# A nanobody against the immunity factor for TNT

The binder covers a surface of helices and loops on the mycobacterial immunity factor for TNT, where acidic side chains sit among nonpolar ones. Nothing here has been made or assayed; all structures and binding effects are computed.

Target: MTERIEVSARLAEWARSGGWGVSKAEDGRAMFWKEGGQLQYLLGRNGDGWFVITHLERSGPEFLVVAAPSMETVERYFFGDFGSSVRWHRRLPDVREPFSREELAPGFSLATRTFDGVENRMALIDSGGAVVAVSGKDVLRGTGRLVRLSVYVSATVDDIVGSFLDPEGKPLFSLR

Starting nanobody: EVQLVESGGGLVQAGGSLRLSCVASGITSGFTHAAWYRQPPGNERDWVATITSVRTYYADSVKGRFTVSRDNAKNTLYLQMNSLEPEDTATYYCWDAPSQIWGQGTLVTVSS

Predicted starting complex, target first:
Amino acid sequence: MTERIEVSARLAEWARSGGWGVSKAEDGRAMFWKEGGQLQYLLGRNGDGWFVITHLERSGPEFLVVAAPSMETVERYFFGDFGSSVRWHRRLPDVREPFSREELAPGFSLATRTFDGVENRMALIDSGGAVVAVSGKDVLRGTGRLVRLSVYVSATVDDIVGSFLDPEGKPLFSLR
Amino acid sequence: EVQLVESGGGLVQAGGSLRLSCVASGITSGFTHAAWYRQPPGNERDWVATITSVRTYYADSVKGRFTVSRDNAKNTLYLQMNSLEPEDTATYYCWDAPSQIWGQGTLVTVSS
């Protein structure tokens, strides 16, 4: 068995509690899926060693969602992203998450970067100037995604999971 | 199976202090993410405080007066309540995130 990408057992359990299947794709990427495989997230590595999350619908093209240099950042992203699915499956009220530039976690900023030969990707930058992640082409969704990620990387997995399970989304979030 | 039992509630004069306890049975790693909520008479349940693996958080109405803490050797969550006001009158509940279990509640009554 050659491990190319292995998600943590905790993330796999979290995804399943949100109704996501967890599998390995034929090319070795980690896969999260719904709707009998019609909706997929794929997690792999690129030639520069970055972890890359893409989205795929059955007959459509694969789109970049988020890429990050560390697996910890990618796992934080998924813990956050699956959180609404977990709440829905548990019949908990929707939470409001940050989405605007002014809601960036302290010490973070947004900039543009070239990634995999594509210019003008939105990027999340930490207080030391390092690129934490880059987002896909959708400018509006890309900004909101990176704002949410700034909160997730500022927290522990316990804090993220606990907030999505909290009746009111506390302390990281609040009811919508 | 997890059970949470709150204690320490009672009648106290405004300006006074109380310490609530929540003892857990059936949790394996102690409290890692836990909260206190309160339900004032005739009202909905409100968030009071949360303790996580690294930090504590408080509702604005209790900041500076209440302190959440834990002793995981005793599987106990605490809420120290100082400078109590009549508006703090409520049934106080503890909640554990991993188990998603609520305690049965302990009544705090703050008189003028």

Numbering is sequential along each chain, not by an antibody scheme. Every edit is to the binder, and each design is built from and compared with the current lead, initially the starting nanobody.

## 1. Positions 33 and 53

This design combines H to F at position 33 (CDR1) with S to R at position 53 (CDR2). H33 rests on target G162, while S53 grazes target T156, D158 and D159. The predicted effect is strongly positive, and this becomes the current lead.

F33 spans target D159, G162 and P171, and R53 forms a salt bridge with target D158. Binder W47 also reaches P171, although binder D46 now sits near the like-charged target E168. Broader packing and charge pairing may both help, but their shares cannot be separated.

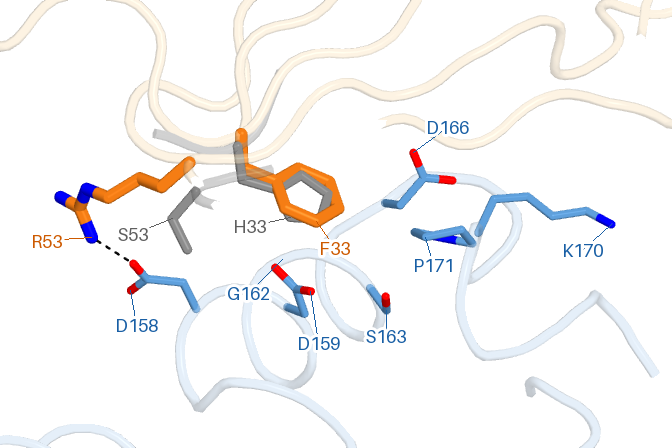
H to F at 33 and S to R at 53 near target D158, D159, G162 and P171, with old side chains gray, new ones orange and target residues blue. Throughout, dashed lines are the polar contacts of just the one model drawn; the discussion ignores those that don't recur across predictions.

## 2. Position 95

The edit is W to K at position 95 (CDR3), where the indole lies against target L165, D166 and P167. Predicted binding is greatly reduced. No reliable pose emerges, suggesting that a possible charge pair with D166 cannot replace a broad ring.

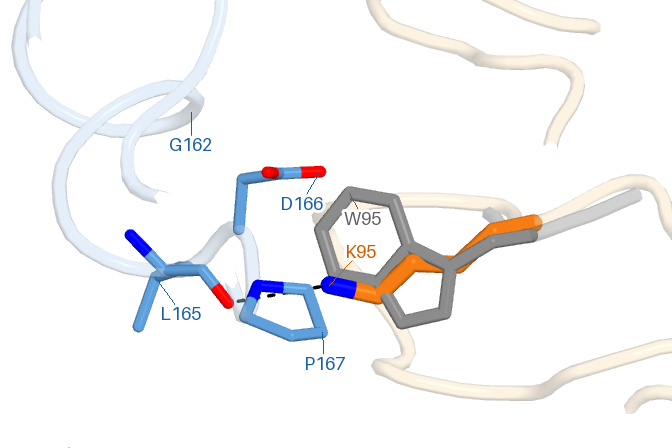
W to K at 95, with target L165, D166 and P167.

## 3. Position 52

T to H at position 52 (CDR2) replaces a residue that touches and hydrogen-bonds to target D159. This is expected to reduce affinity sharply. The complex cannot be modelled with confidence; imidazole may be too bulky where a small hydroxyl fits.

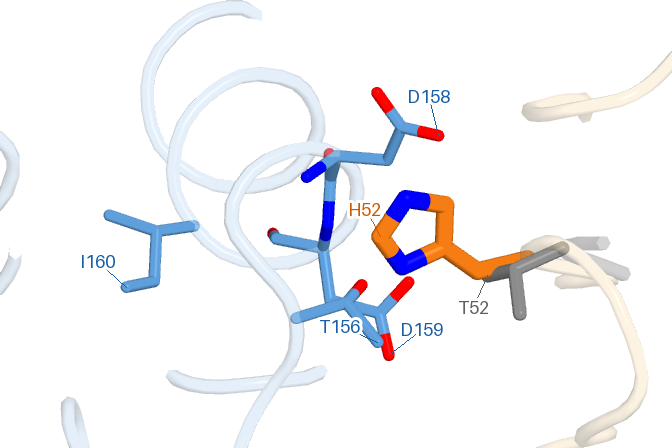
T to H at 52, near target D158 and D159.

## 4. Position 33

F to Y at position 33 adds a hydroxyl to the ring contacting target D159, G162 and P171. The predicted effect is strongly negative.

Y33 hydrogen-bonds to target R10 and D158 and lies on V161, G162 and L165. Binder R55 gains a salt bridge to target D159, but binder T52 loses its hydrogen bond there and T50 leaves target P171. Satisfying the hydroxyl seems to pull the interface out of a better arrangement.

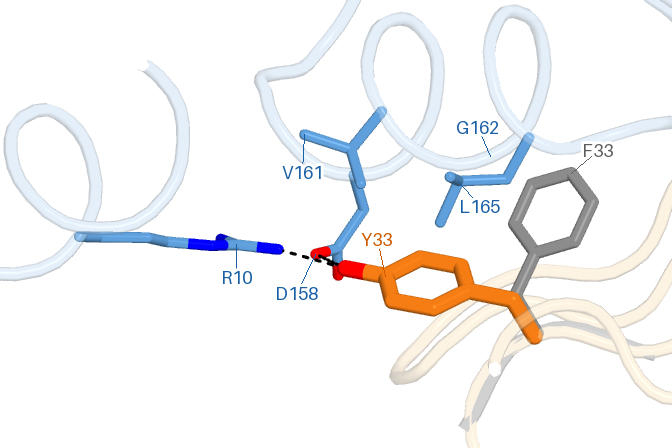
F to Y at 33, with target R10, D158 and G162.

## 5. Positions 33 and 100

Here F to H at position 33 accompanies Q to I at position 100 (CDR3). F33 covers target D159, G162 and P171, and Q100 leans on target L165. Predicted binding falls steeply.

H33 touches only G162, hydrogen-bonding to its backbone, while I100 contacts target R90. Binder W47 and T50 both lose P171. Thinner packing is a plausible cause, though neither edit is isolated.

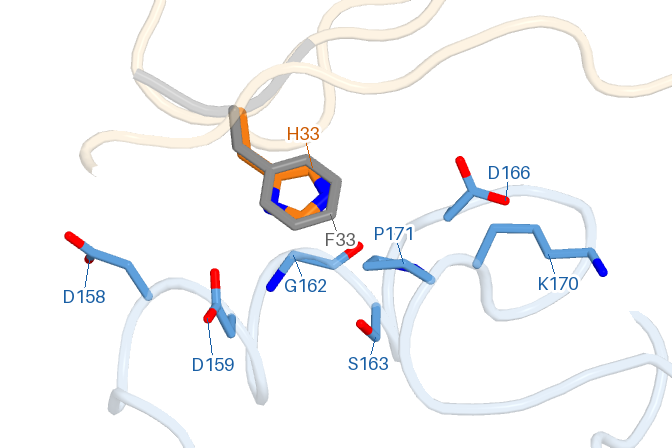
F to H at 33, with target D159, G162 and P171.

## 6. Positions 35 and 50

The edits are A to L at position 35 (CDR1) and T to I at position 50 (CDR2). A35 just brushes target D166, and T50 meets target P171. The pair is expected to reduce affinity greatly. No dependable pose results; either larger side chain could crowd the interface.

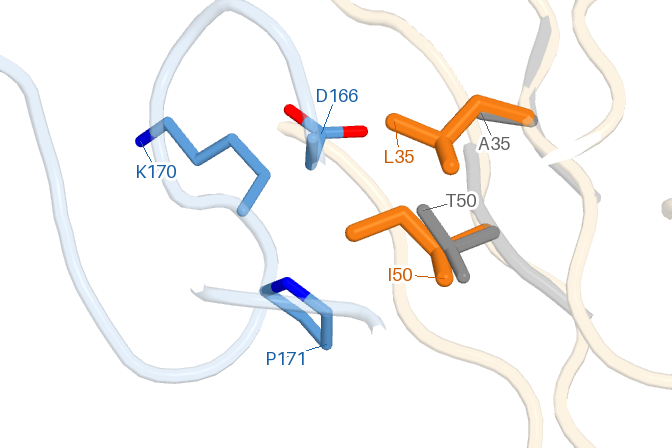
A to L at 35 and T to I at 50, near target D166 and P171.

## 7. Position 57

Y to L at position 57 (CDR2) replaces a tyrosine that hydrogen-bonds to target D159 and rests on P171. The predicted effect is strongly negative. The pose becomes uncertain, perhaps because leucine offers neither a hydroxyl for the carboxylate nor a flat face for the proline.

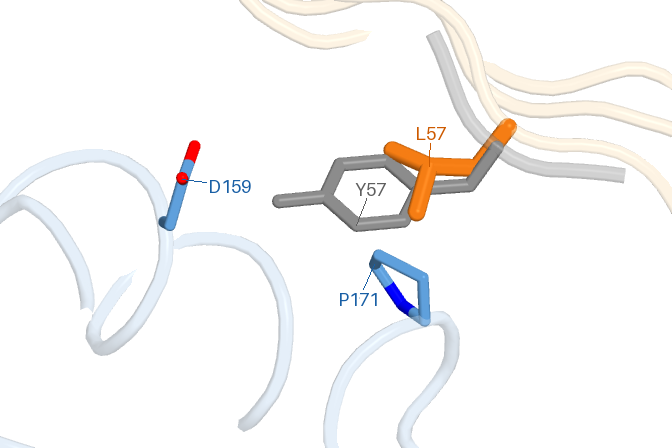
Y to L at 57, with target D159 and P171.

## 8. Positions 33 and 95

This design pairs F to H at position 33 with W to Y at position 95. The old rings cover target D159, G162 and P171, and L165 through P167, respectively. Predicted binding is much reduced. With no trustworthy pose, the cause is unclear, but aromatic character at both sites appears insufficient.

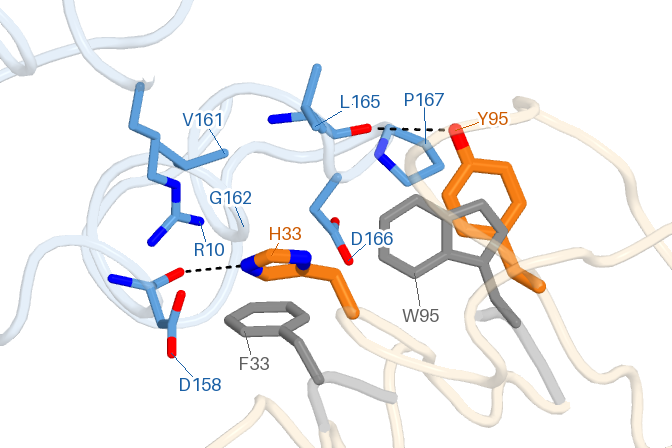
F to H at 33 and W to Y at 95, with target G162, L165 and P167.

## 9. Positions 50 and 57

T to M at position 50 comes with Y to V at position 57. Both old residues touch target P171, and Y57 also bonds to D159. The predicted effect is negative.

The binder adopts another pose, with M50 on target L140 and V57 making no lasting contact. Disturbing two supports on P171 may explain the shift.

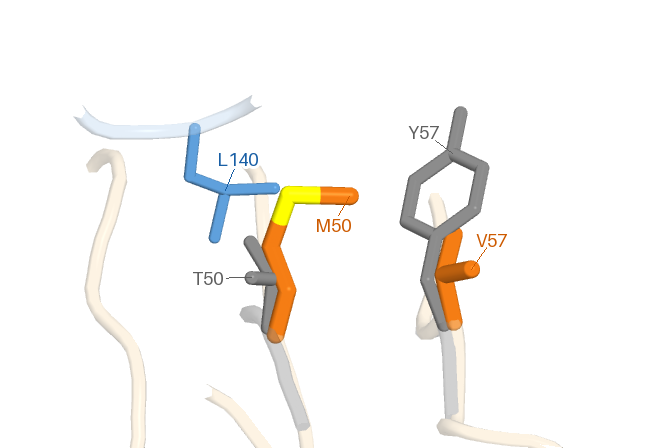
T to M at 50 and Y to V at 57, with target L140.

## 10. Positions 33 and 95

The edits are F to V at position 33 and W to V at position 95, replacing the rings over target D159, G162, P171 and L165 through P167. A large drop in affinity is expected.

V33 retains only G162 and V95 only P167. Binder Y37 and T52 lose hydrogen bonds to target E168 and D159, respectively, while binder R55 gains a salt bridge to D159. The valines are probably too small to cover this surface.

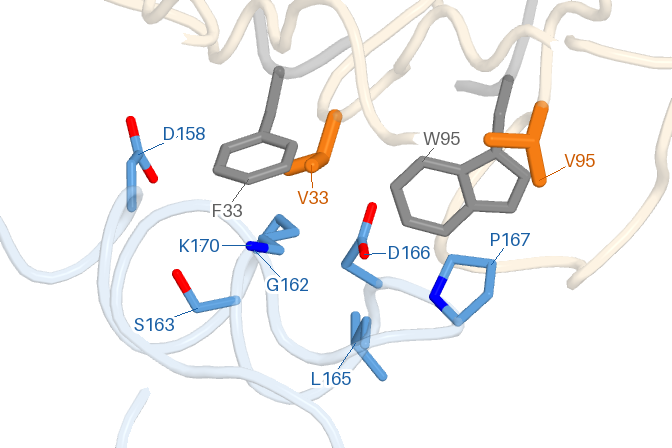
F to V at 33 and W to V at 95, with target G162 and P167.

## 11. Position 100

Q to L at position 100 alters a side chain lying against target L165. Predicted binding is essentially unchanged, and the current lead stays. L100 keeps that contact, so the amide seems dispensable.

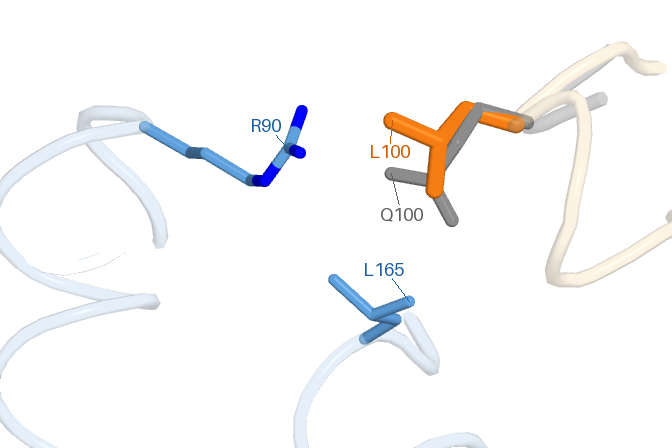
Q to L at 100, with target R90 and L165.

## 12. Position 53

R to K at position 53 exchanges the salt-bridge partner of target D158. The predicted effect is about neutral, and the edit is not kept. K53 preserves the bridge and also lies against D158, suggesting that either positive group serves.

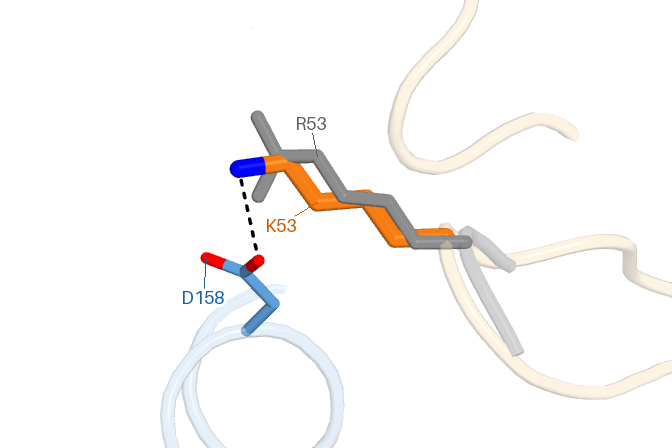
R to K at 53, with target D158.

## 13. Positions 52 and 100

T to N at position 52 joins Q to Y at position 100. T52 bonds to target D159, and Q100 touches target L165. Predicted binding is heavily reduced. No convincing pose is found; both replacements add bulk, and either might be responsible.

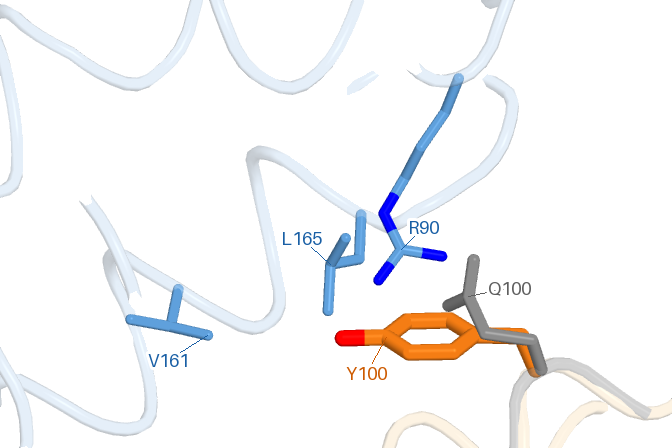
Q to Y at 100, near target R90 and L165.

## 14. Positions 97 and 100

This CDR3 design carries A to Y at position 97 and Q to A at position 100. A97 skims target G162 and L165, while Q100 rests on L165. The predicted effect is strongly negative. The pose is unresolved, leaving crowding at 97 and lost packing at 100 as possible causes.

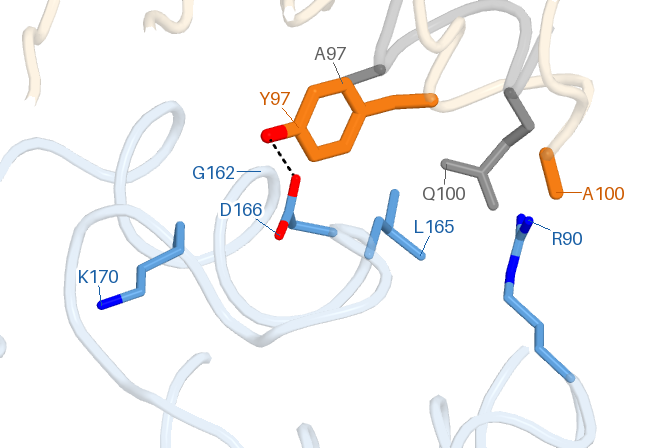
A to Y at 97 and Q to A at 100, with target G162 and L165.

## 15. Positions 57 and 100

Y to V at position 57 is combined with Q to L at position 100. Y57 engages target D159 and P171, and Q100 contacts target L165. The edits are expected to reduce affinity.

V57 keeps P171 but cannot hydrogen-bond to D159, which gains a salt bridge from binder R55. L100 touches target R90 and L165. Since L100 alone is neutral, losing the tyrosine is the likelier cause.

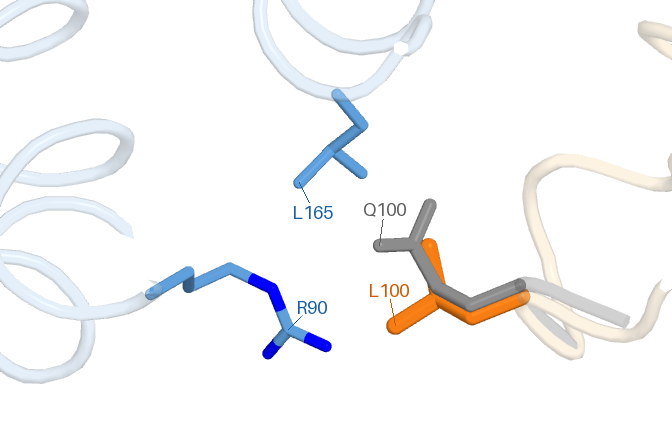
Q to L at 100, with target R90 and L165.

## 16. Position 33

F to A at position 33 removes the ring from target D159, G162 and P171. Predicted binding drops sharply. The model settles on no reliable pose, consistent with a methyl group leaving this space unfilled.

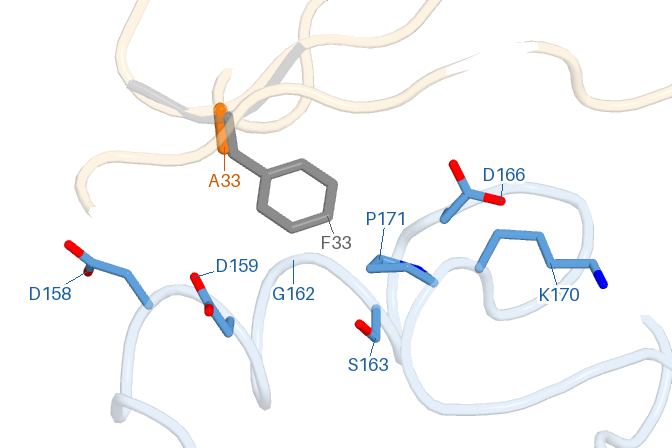
F to A at 33, near target D159, G162 and P171.

## 17. Positions 53 and 57

The edits are R to Y at position 53 and Y to M at position 57. R53 pairs with target D158, while Y57 engages target D159 and P171. The predicted effect is strongly negative. No pose is dependable, possibly because both aspartates lose a polar partner at once.

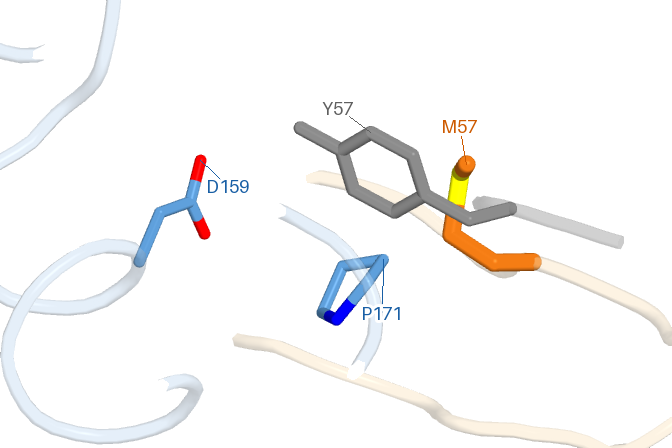
Y to M at 57, with target D159 and P171.

## 18. Position 52

T to S at position 52 trims a methyl from a residue that touches and hydrogen-bonds to target D159. Predicted binding is improved, making this the current lead.

S52 keeps the hydrogen bond but gives up the packing. Binder R53 and Y57 now press against target D158 and D159, respectively, and binder D46 no longer sits near target E168. The smaller side chain may let its neighbours settle closer.

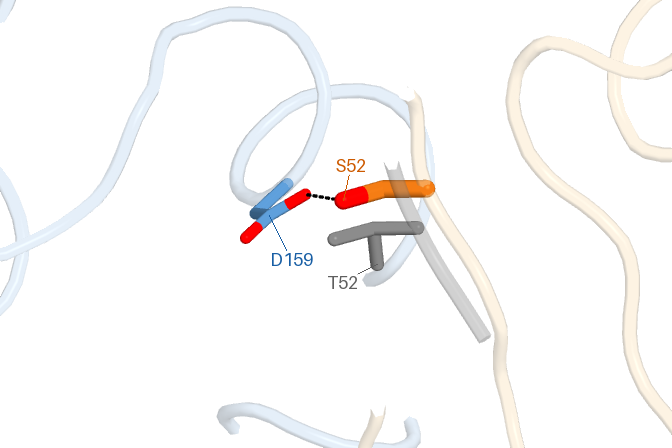
T to S at 52, with target D159.

## What the target wants

The best design carries F33, S52 and R53. Its modelled interface is confident, and its predicted binding is far better than the start's.

Final nanobody: EVQLVESGGGLVQAGGSLRLSCVASGITSGFTFAAWYRQPPGNERDWVATISRVRTYYADSVKGRFTVSRDNAKNTLYLQMNSLEPEDTATYYCWDAPSQIWGQGTLVTVSS

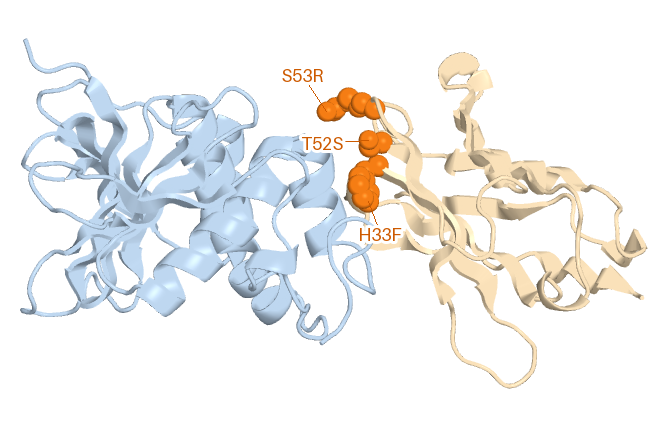
The final complex, with the target pale blue, the binder pale orange and side chains that differ from the start as orange spheres.

The predictions favor large rings over the target's G162, L165, P167 and P171: phenylalanine at binder position 33, tryptophan at 95 and tyrosine at 57. For the acidic pair, they favor R or K at 53 facing target D158, with a small hydroxyl at 52 and the Y57 hydroxyl bonding to target D159. Position 100 accepts Q or L against target L165. The binder's framework residues Y37, W47 and W102 also contact the target's D166 to P171 loop, but their alternatives are untested.

The predictions disfavor shrinking the rings, adding a hydroxyl at 33 or enlarging 52. Extra bulk at 35, 50 and 97 also fares poorly, though only in paired edits. New polar contacts do not appear to repay the loss of established packing.